Tuning a nanobody against the FKBP-type domain of trigger factor

The starting design was a nanobody that set all three of its CDR loops against the FKBP-type PPIase domain of trigger factor from Leptospira borgpetersenii serovar Hardjo-bovis. CDR1 and CDR2 mostly met the target's loops, while CDR3 lay against its strands. Every structure and outcome here is a model prediction, and experiments might show something different.

Target sequence: GDIIDMEYTVCEKGQEPKNASNTSNDYHLGHENNLKGFDENLYGLGVGDRKEFSHTFPEDYLQNEVAGKTFEYSVTIKALYVNILP

Starting nanobody: QVQLQESGGGLVQAGGSLRLSCAASGRTFILNTMGWFRKAPGKEREFVAAINFMAGRIYYADSVKGRFAFSRDNAKNTVYLQMNSLKPEDTAVYYCVASPNLGRVSYDAERYDYWGQGTQVTVSS

Predicted complex (target, then binder):
């Protein structure tokens, strides 16, 4: 899958959004260790695209403060690279 | 957005043990990686150990594997590094690190957004 650099914001559902963004560089779309259900929201986006979506974390997620909760994301694609795997 | 505070460093004889702690505060829910780097005089910052929350996996540097044990307390946003069988070459400032990067664990110090102030570990022969 492709590799992207993105910026994103995230807040728990029902909480007021914050302006602080996080950088996530070298993200490998479709990698088997990626959070299940997350990458479906990112396919088809090009550089400069922004997409808002919700994600519900599994109940057994390792961070207790995150497990089972729904978070709202706003992602902006900053760079896109083709990853040609062997 | 996140603050990290280390504790547990000190002076110990070779063969001894220390346990480092790092407490995270602030918007900790954004973190995907928490871990440890170390910096010895005259050397580059070196990856020691980290957990990747999305993968559910703990990673260790080869130089510490089998001697150091990483653990965490999910309820307190605290990670630990149990350091056993310490050697003089383990002498360094140990830094707690964290990142909201959604990708894989990185061994490059430049890929970590949040750093604690560091705690000195000195191993005497």
């Amino acid at each position: 899958g492709d590799i992207i650099d993105m910026e994103y914001t995230v807040c728990e559902k029902g909480q007021e959004p914050k302006n602080a963004s996080n950088t996530s560089n070298d993200y490998h779309l479709g990698h088997e260790n990626n959070l299940k259900g997350f990458d479906e929201n990112l396919y088809g986006l090009g550089v400069g695209d922004r997409k808002e979506f919700s994600h519900t974390f599994p109940e057994d997620y390792l961070q207790n403060e995150v497990a089972g909760k729904t978070f709202e994301y706003s992602v902006t694609i900053k760079a896109l690279y083709v990853n040609i795997l062997p | 957005q996140v603050q990290l505070q280390e504790s547990g460093g000190g002076l110990v004889q070779a063969g001894g043990s220390l346990r480092l702690s790092c407490a995270a505060s602030g918007r900790t829910f954004i973190l995907n990686t928490m871990g440890w780097f170390r910096k010895a005089p005259g050397k580059e910052r070196e990856f020691v150990a980290a957990i990747n929350f999305m993968a559910g996996r703990i990673y260790y540097a080869d130089s510490v594997k089998g001697r150091f044990a990483f653990s965490r307390d999910n309820a307190k946003n605290t990670v630990y590094l149990q350091m056993n069988s310490l050697k003089p070459e383990d002498t360094a400032v140990y830094y707690c690190v964290a990142s909201p990067n959604l990708g894989r664990v990185s061994y490059d110090a430049e890929r970590y957004d949040y750093w604690g102030q560091g705690t000195q570990v000195t191993v005497s022969s």

Numbering runs sequentially along each chain and follows no antibody scheme. In CDR1, F29 rested on target V10, E65 and F71, while R27, T28 and the L31 backbone supplied hydrogen bonds. In CDR2, F53 covered target Y61, L62 and Q63, and M54 leaned on target L35. In CDR3, N101 hydrogen-bonded to target S24 and N25, and L102 nestled among target Y8, S24, Y27 and F38. Each variant was built on the best design so far, the incumbent, and compared with it.

The first variant, F29L in CDR1, scored far below the starting design and could not be placed confidently on the target. Leucine is hydrophobic too, but it lacks the broad, flat ring that had spanned target V10, E65 and F71. Hydrophobicity alone was apparently not enough here.

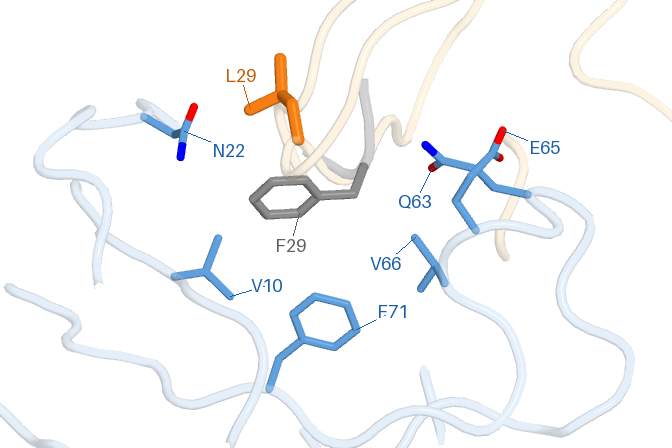
F29L near target V10, E65 and F71, with the old side chain gray, the new one orange and target residues blue. The close-ups each come from a single predicted structure, whose polar contacts are dashed; the text follows the consensus of the predictions, so the two can differ.

F53W in CDR2 was inferior by the score. Where phenylalanine had covered target Y61, L62 and Q63, tryptophan kept only Q63. Binder G103 gained a backbone bond to target S24, but binder M54 and R72 lost hydrogen bonds and A55 came off target N33. The larger ring may have pushed CDR2 out of position.

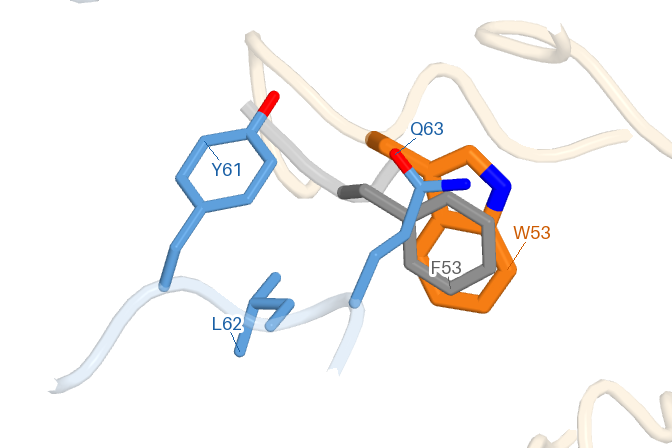
F53W beside target Y61, L62 and Q63.

The pair I51V/R104Y was expected to hurt badly. Binder I51 in CDR2 had only grazed target L62, and R104 in CDR3 had only grazed target H31, yet the variant had no reliable pose. Such faint contacts do not explain the drop.

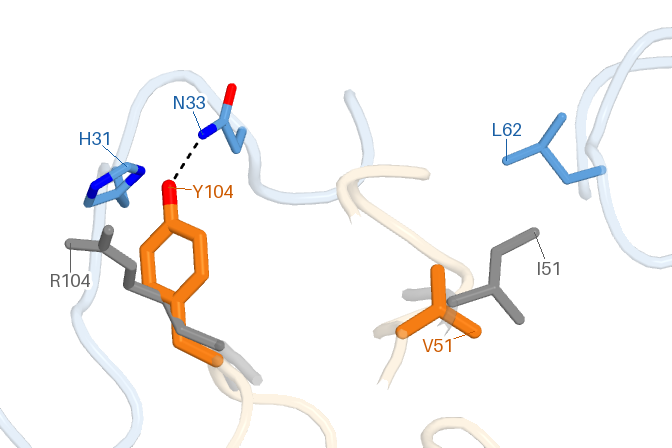
I51V and R104Y with target H31, N33 and L62.

T28I/L102V also scored far below the incumbent, with its placement uncertain. Isoleucine lacks the hydroxyl that let threonine hydrogen-bond to target E65. Valine is shorter than leucine and would reach less far toward target Y8, Y27 and F38. Either loss could have mattered.

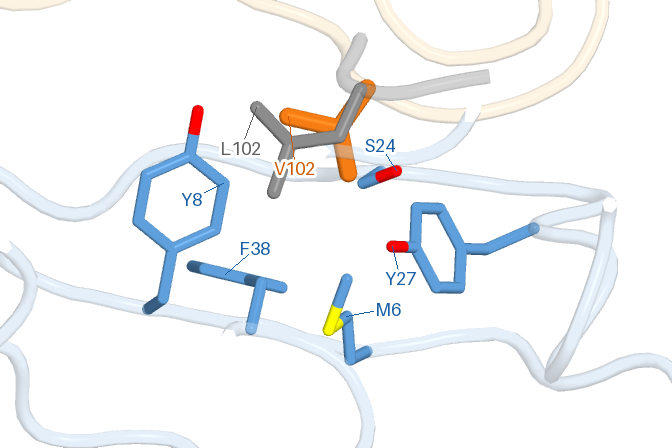
L102V among target M6, Y8, S24, Y27 and F38.

With L31I/L102F, the design was greatly inferior by the score and found no dependable pose. Binder L31 had bonded to target Q63 through its backbone, which isoleucine could do as well. A phenylalanine at binder position 102 might have crowded the target's aromatic cluster, though the two effects were not separated.

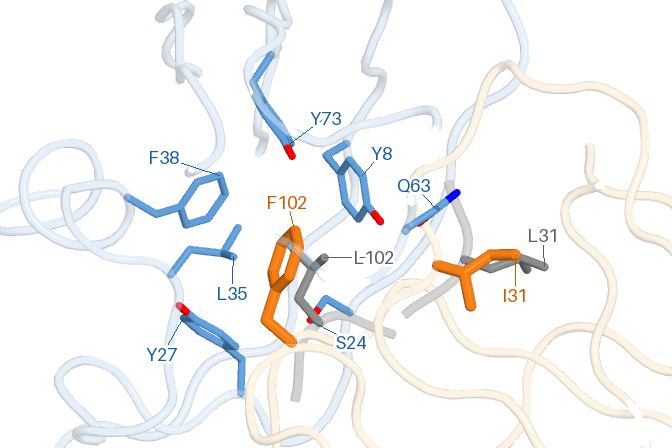
L31I and L102F with target Y8, Y27, F38 and Q63.

L31I/N52S scored far below the incumbent as well. Binder N52, in CDR2, had made no lasting contact with the target, and L31 had offered its backbone bond to target Q63. The variant's docking was unresolved, and those contacts give no clear reason. Asparagine often braces a loop internally, so a change in CDR2 shape is one possibility.

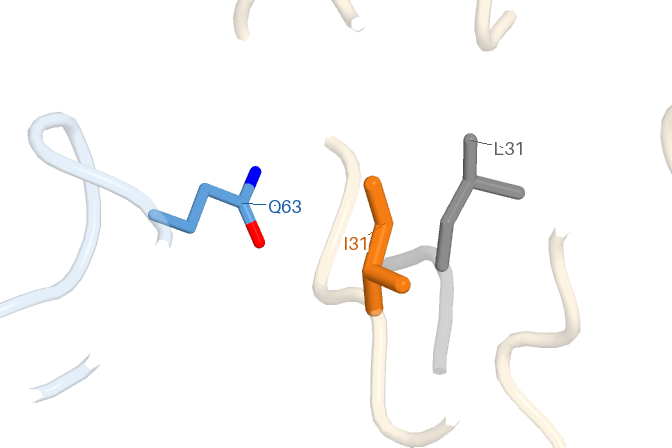
L31I next to target Q63.

L31S/F53D was expected to hurt severely, and no trustworthy complex emerged. Serine shrank the CDR1 residue bonded to target Q63, while aspartate replaced the ring lying across target Y61, L62 and Q63. A short, charged group is costly to take out of water and would probably cover that surface poorly.

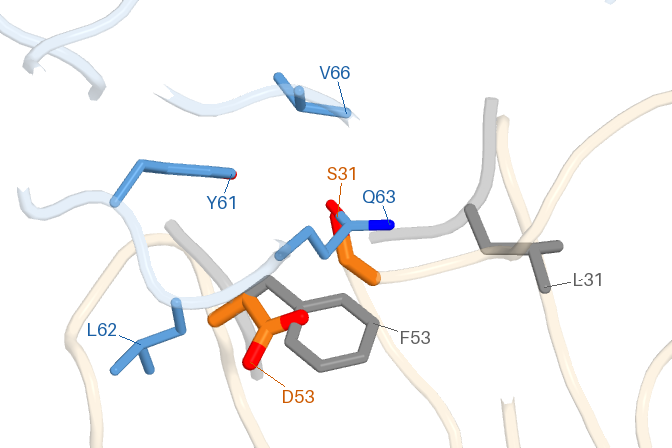
L31S/F53D laid onto the incumbent's pose, with target Y61, L62, Q63 and V66.

F29Y/M54G scored below the incumbent. The tyrosine kept the backbone bond to target E65 but packed only against F71, and binder R27 lost its bond to target V10. Glycine preserved the backbone bond to target Y61 but had no side chain to rest on L35. A new bond from binder Y59 to target N33 seemingly did not make up for the thinner packing.

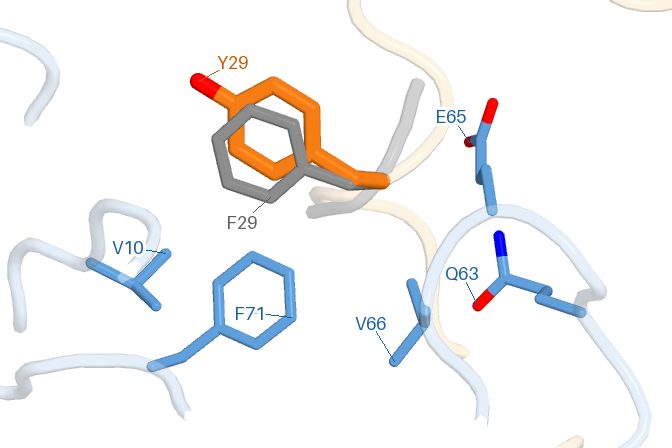
F29Y with target V10, Q63, E65, V66 and F71.

By the score, R27L/F53K was far inferior, and its position on the target was unsettled. Leucine cannot reproduce the arginine's hydrogen bond to the backbone of target V10. Lysine put a flexible, charged chain where a flat ring had met target Y61, L62 and Q63, so both CDR1 and CDR2 may have suffered.

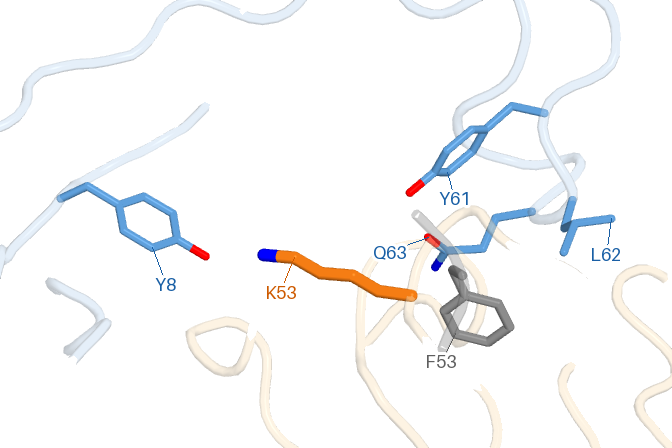
F53K overlaid on the incumbent's pose, near target Y8, Y61, L62 and Q63.

F29Y/G56R scored above the starting design and became the incumbent. This time the tyrosine packed against target V10, E65 and F71, as phenylalanine had. In CDR2, G56 had brushed target L62, and the arginine found no steady partner. Elsewhere, binder M54 added packing on target F38 and Y61, and binder G103 bonded to target S24, while binder R27, A55 and N77 lost contacts. The benefit may have come from a resettling of the interface, and neither substitution can take sole credit.

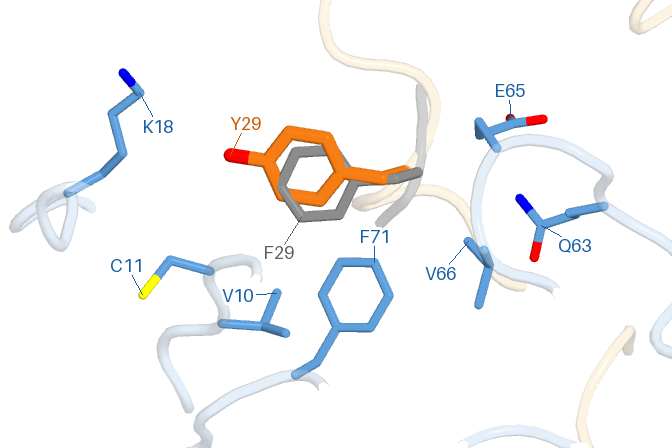
F29Y among target V10, C11, K18, E65 and F71.

Against this new incumbent, L31R/A55V was expected to hurt greatly and gave no clear pose. Arginine brought length and charge to the CDR1 residue whose backbone bonded to target Q63. Valine added bulk where alanine had skimmed target N33. Crowding at either site is plausible, but the contacts do not settle it.

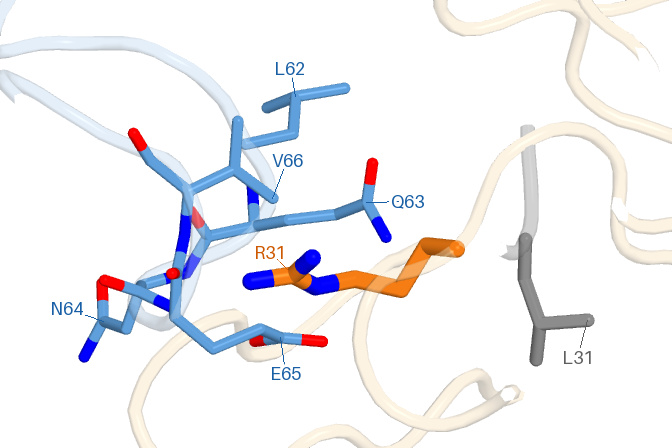
L31R laid onto the incumbent's pose, beside target residues L62 through V66.

L102R/G103D, both in CDR3, scored far below the incumbent and could not be docked with confidence. The leucine had been tucked among target M6, Y8, S24, Y27 and F38, a largely hydrophobic setting ill suited to a charge. The glycine's backbone had bonded to target S24, possibly in a shape that aspartate adopts less easily.

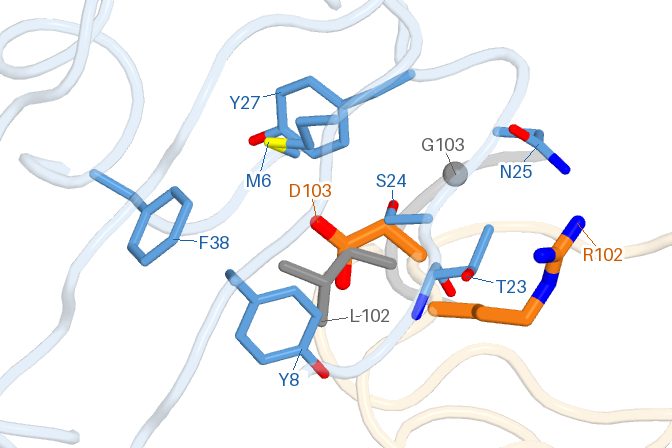
L102R/G103D superimposed on the incumbent's pose, with target M6, Y8, S24, Y27 and F38.

Two serines, F53S/G103S, made a variant that was far inferior by the score, again without a reliable placement. The first removed the ring resting on target L62 and Q63. The second added a side chain to the glycine bonded to target S24. Lost packing, a more restricted backbone or both could account for this.

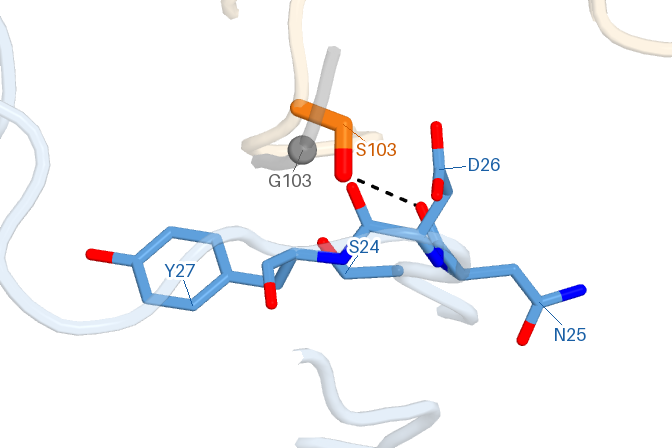
G103S alongside target S24, N25, D26 and Y27.

F53Y/M54P in CDR2 was expected to help, and both substitutions were carried forward. The incumbent's phenylalanine had rested on target L62 and Q63, and tyrosine reached Y61 as well. Proline stayed on target L35 but gave up methionine's contacts with F38 and Y61. Binder R27, A55 and N77 recovered their contacts, while N74, G103 and R104 each lost one. Proline restricts the backbone and may have held the neighboring ring in a favorable position.

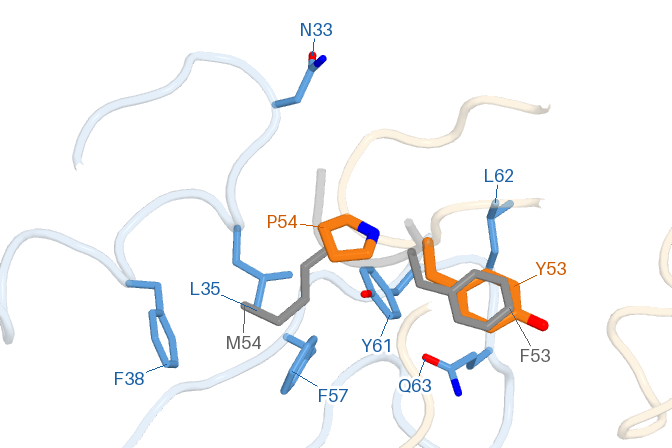
F53Y and M54P with target L35, F38, Y61, L62 and Q63.

On its own, N101Y in CDR3 scored far below that design. Asparagine had hydrogen-bonded to target S24 and the backbone of N25, whereas tyrosine merely lay against T23 and S24. Binder L102 also lost its packing on target S24, and binder R104 left target H28, although binder N32 gained a bond to target Y8. The small amide seemed to align CDR3 with this strand in a way the ring could not.

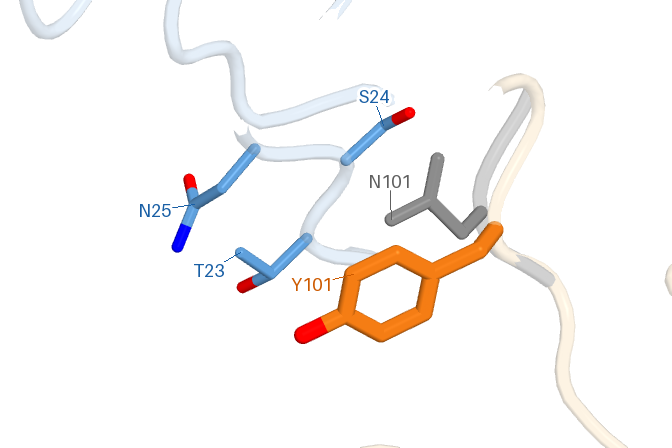
N101Y beside target T23, S24 and N25.

N32T/Y53R was greatly inferior by the score. In CDR1, asparagine had lightly touched target Y8 and Y61, and threonine made no consistent contact. The arginine packed against and hydrogen-bonded to target Y61 and Q63 but no longer covered L62. Binder L31 and R104 lost hydrogen bonds, and R56 lost a salt bridge it had by then formed with target D60. New polar contacts apparently did not offset these disruptions.

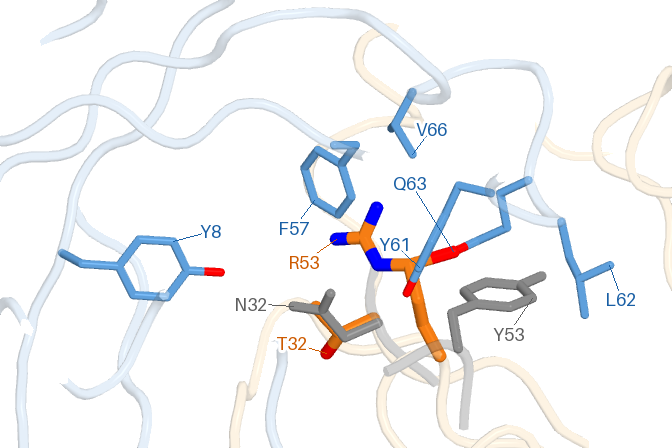
N32T and Y53R with target Y8, Y61, L62 and Q63.

L31I, now made alone, scored above the incumbent and replaced it. The backbone bond to target Q63 was unchanged, and the one gain was in another loop, where binder R56 packed onto target D60. The contacts explain little, though isoleucine's branch near the backbone may have steadied CDR1. The earlier losses with L31I might therefore reflect its partner substitutions or the different background.

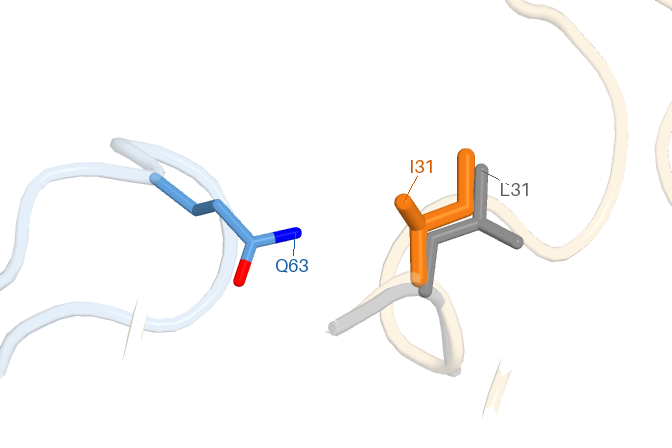
L31I with target Q63.

The reversion P54M was expected to hurt. Methionine kept target L35 and regained packing on F38 and Y61, along with the backbone bond to Y61, and binder N74 and G103 added contacts too. However, binder Y53, R56 and N101 lost their packing on target Y61, D60 and S24, respectively. This isolated a benefit of proline in this background, perhaps through loop shape, even though methionine itself touched more of the target.

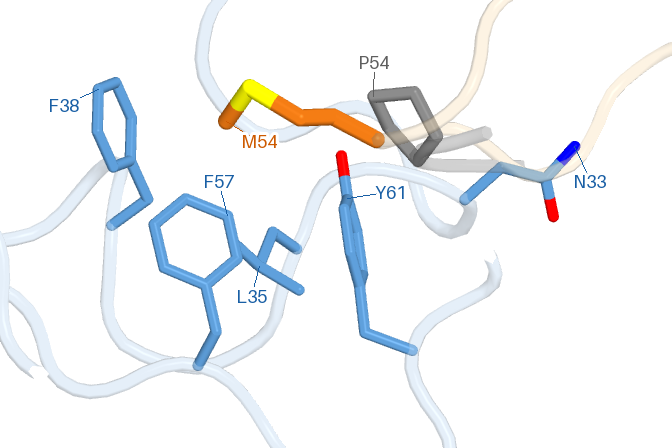
P54M near target N33, L35, F38, F57 and Y61.

P54G/R104I scored far below the incumbent. Glycine only skimmed target L35, where proline had packed, and nearby binder R56 lost its hold on target D60. In CDR3, the arginine had formed a salt bridge with target D26 and both bonded to and rested on H28, while isoleucine met only target H31. A looser CDR2 and the lost charge pairs could each have contributed.

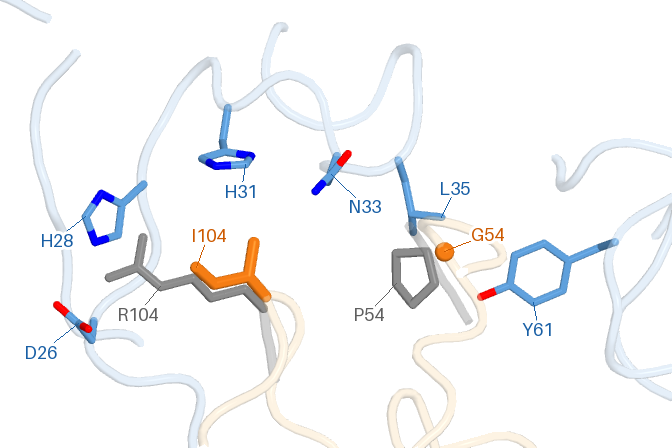
P54G and R104I with target D26, H28, H31, N33, L35 and Y61.

The best design overall was F29Y/L31I/F53Y/M54P/G56R. It scored far above the start, and its interface was predicted with confidence.

Final nanobody: QVQLQESGGGLVQAGGSLRLSCAASGRTYIINTMGWFRKAPGKEREFVAAINYPARRIYYADSVKGRFAFSRDNAKNTVYLQMNSLKPEDTAVYYCVASPNLGRVSYDAERYDYWGQGTQVTVSS

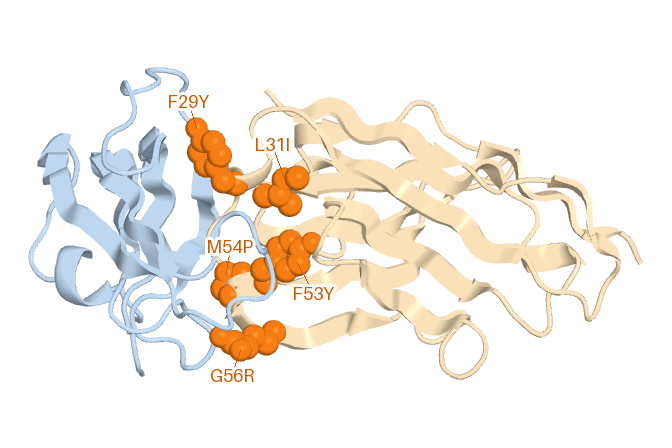
The final complex, with the target pale blue, the binder pale orange and side chains that differ from the start shown as orange spheres.

For this target, the predictions favored three packing anchors on the binder. Position 29 suited an aromatic ring against target V10 and F71. Position 53 suited tyrosine or phenylalanine across target Y61, L62 and Q63. Position 102 kept leucine among target M6, Y8, Y27 and F38, although its replacements were only tried in pairs. Around these anchors, the predictions preferred proline at 54 and isoleucine at 31, probably for loop shape.

The favored polar contacts came from a small amide at binder 101 facing target S24 and N25, threonine at 28 facing target E65, and arginines at 56 and 104 facing target D60 and D26. Of these, only the amide was tested alone. The clearest things to avoid were leucine at 29, tryptophan at 53 and a bulky ring at 101. Paired substitutions also argued against small or charged residues at 53, glycine at 54, a change of size or charge at 102, and replacing the glycine at 103.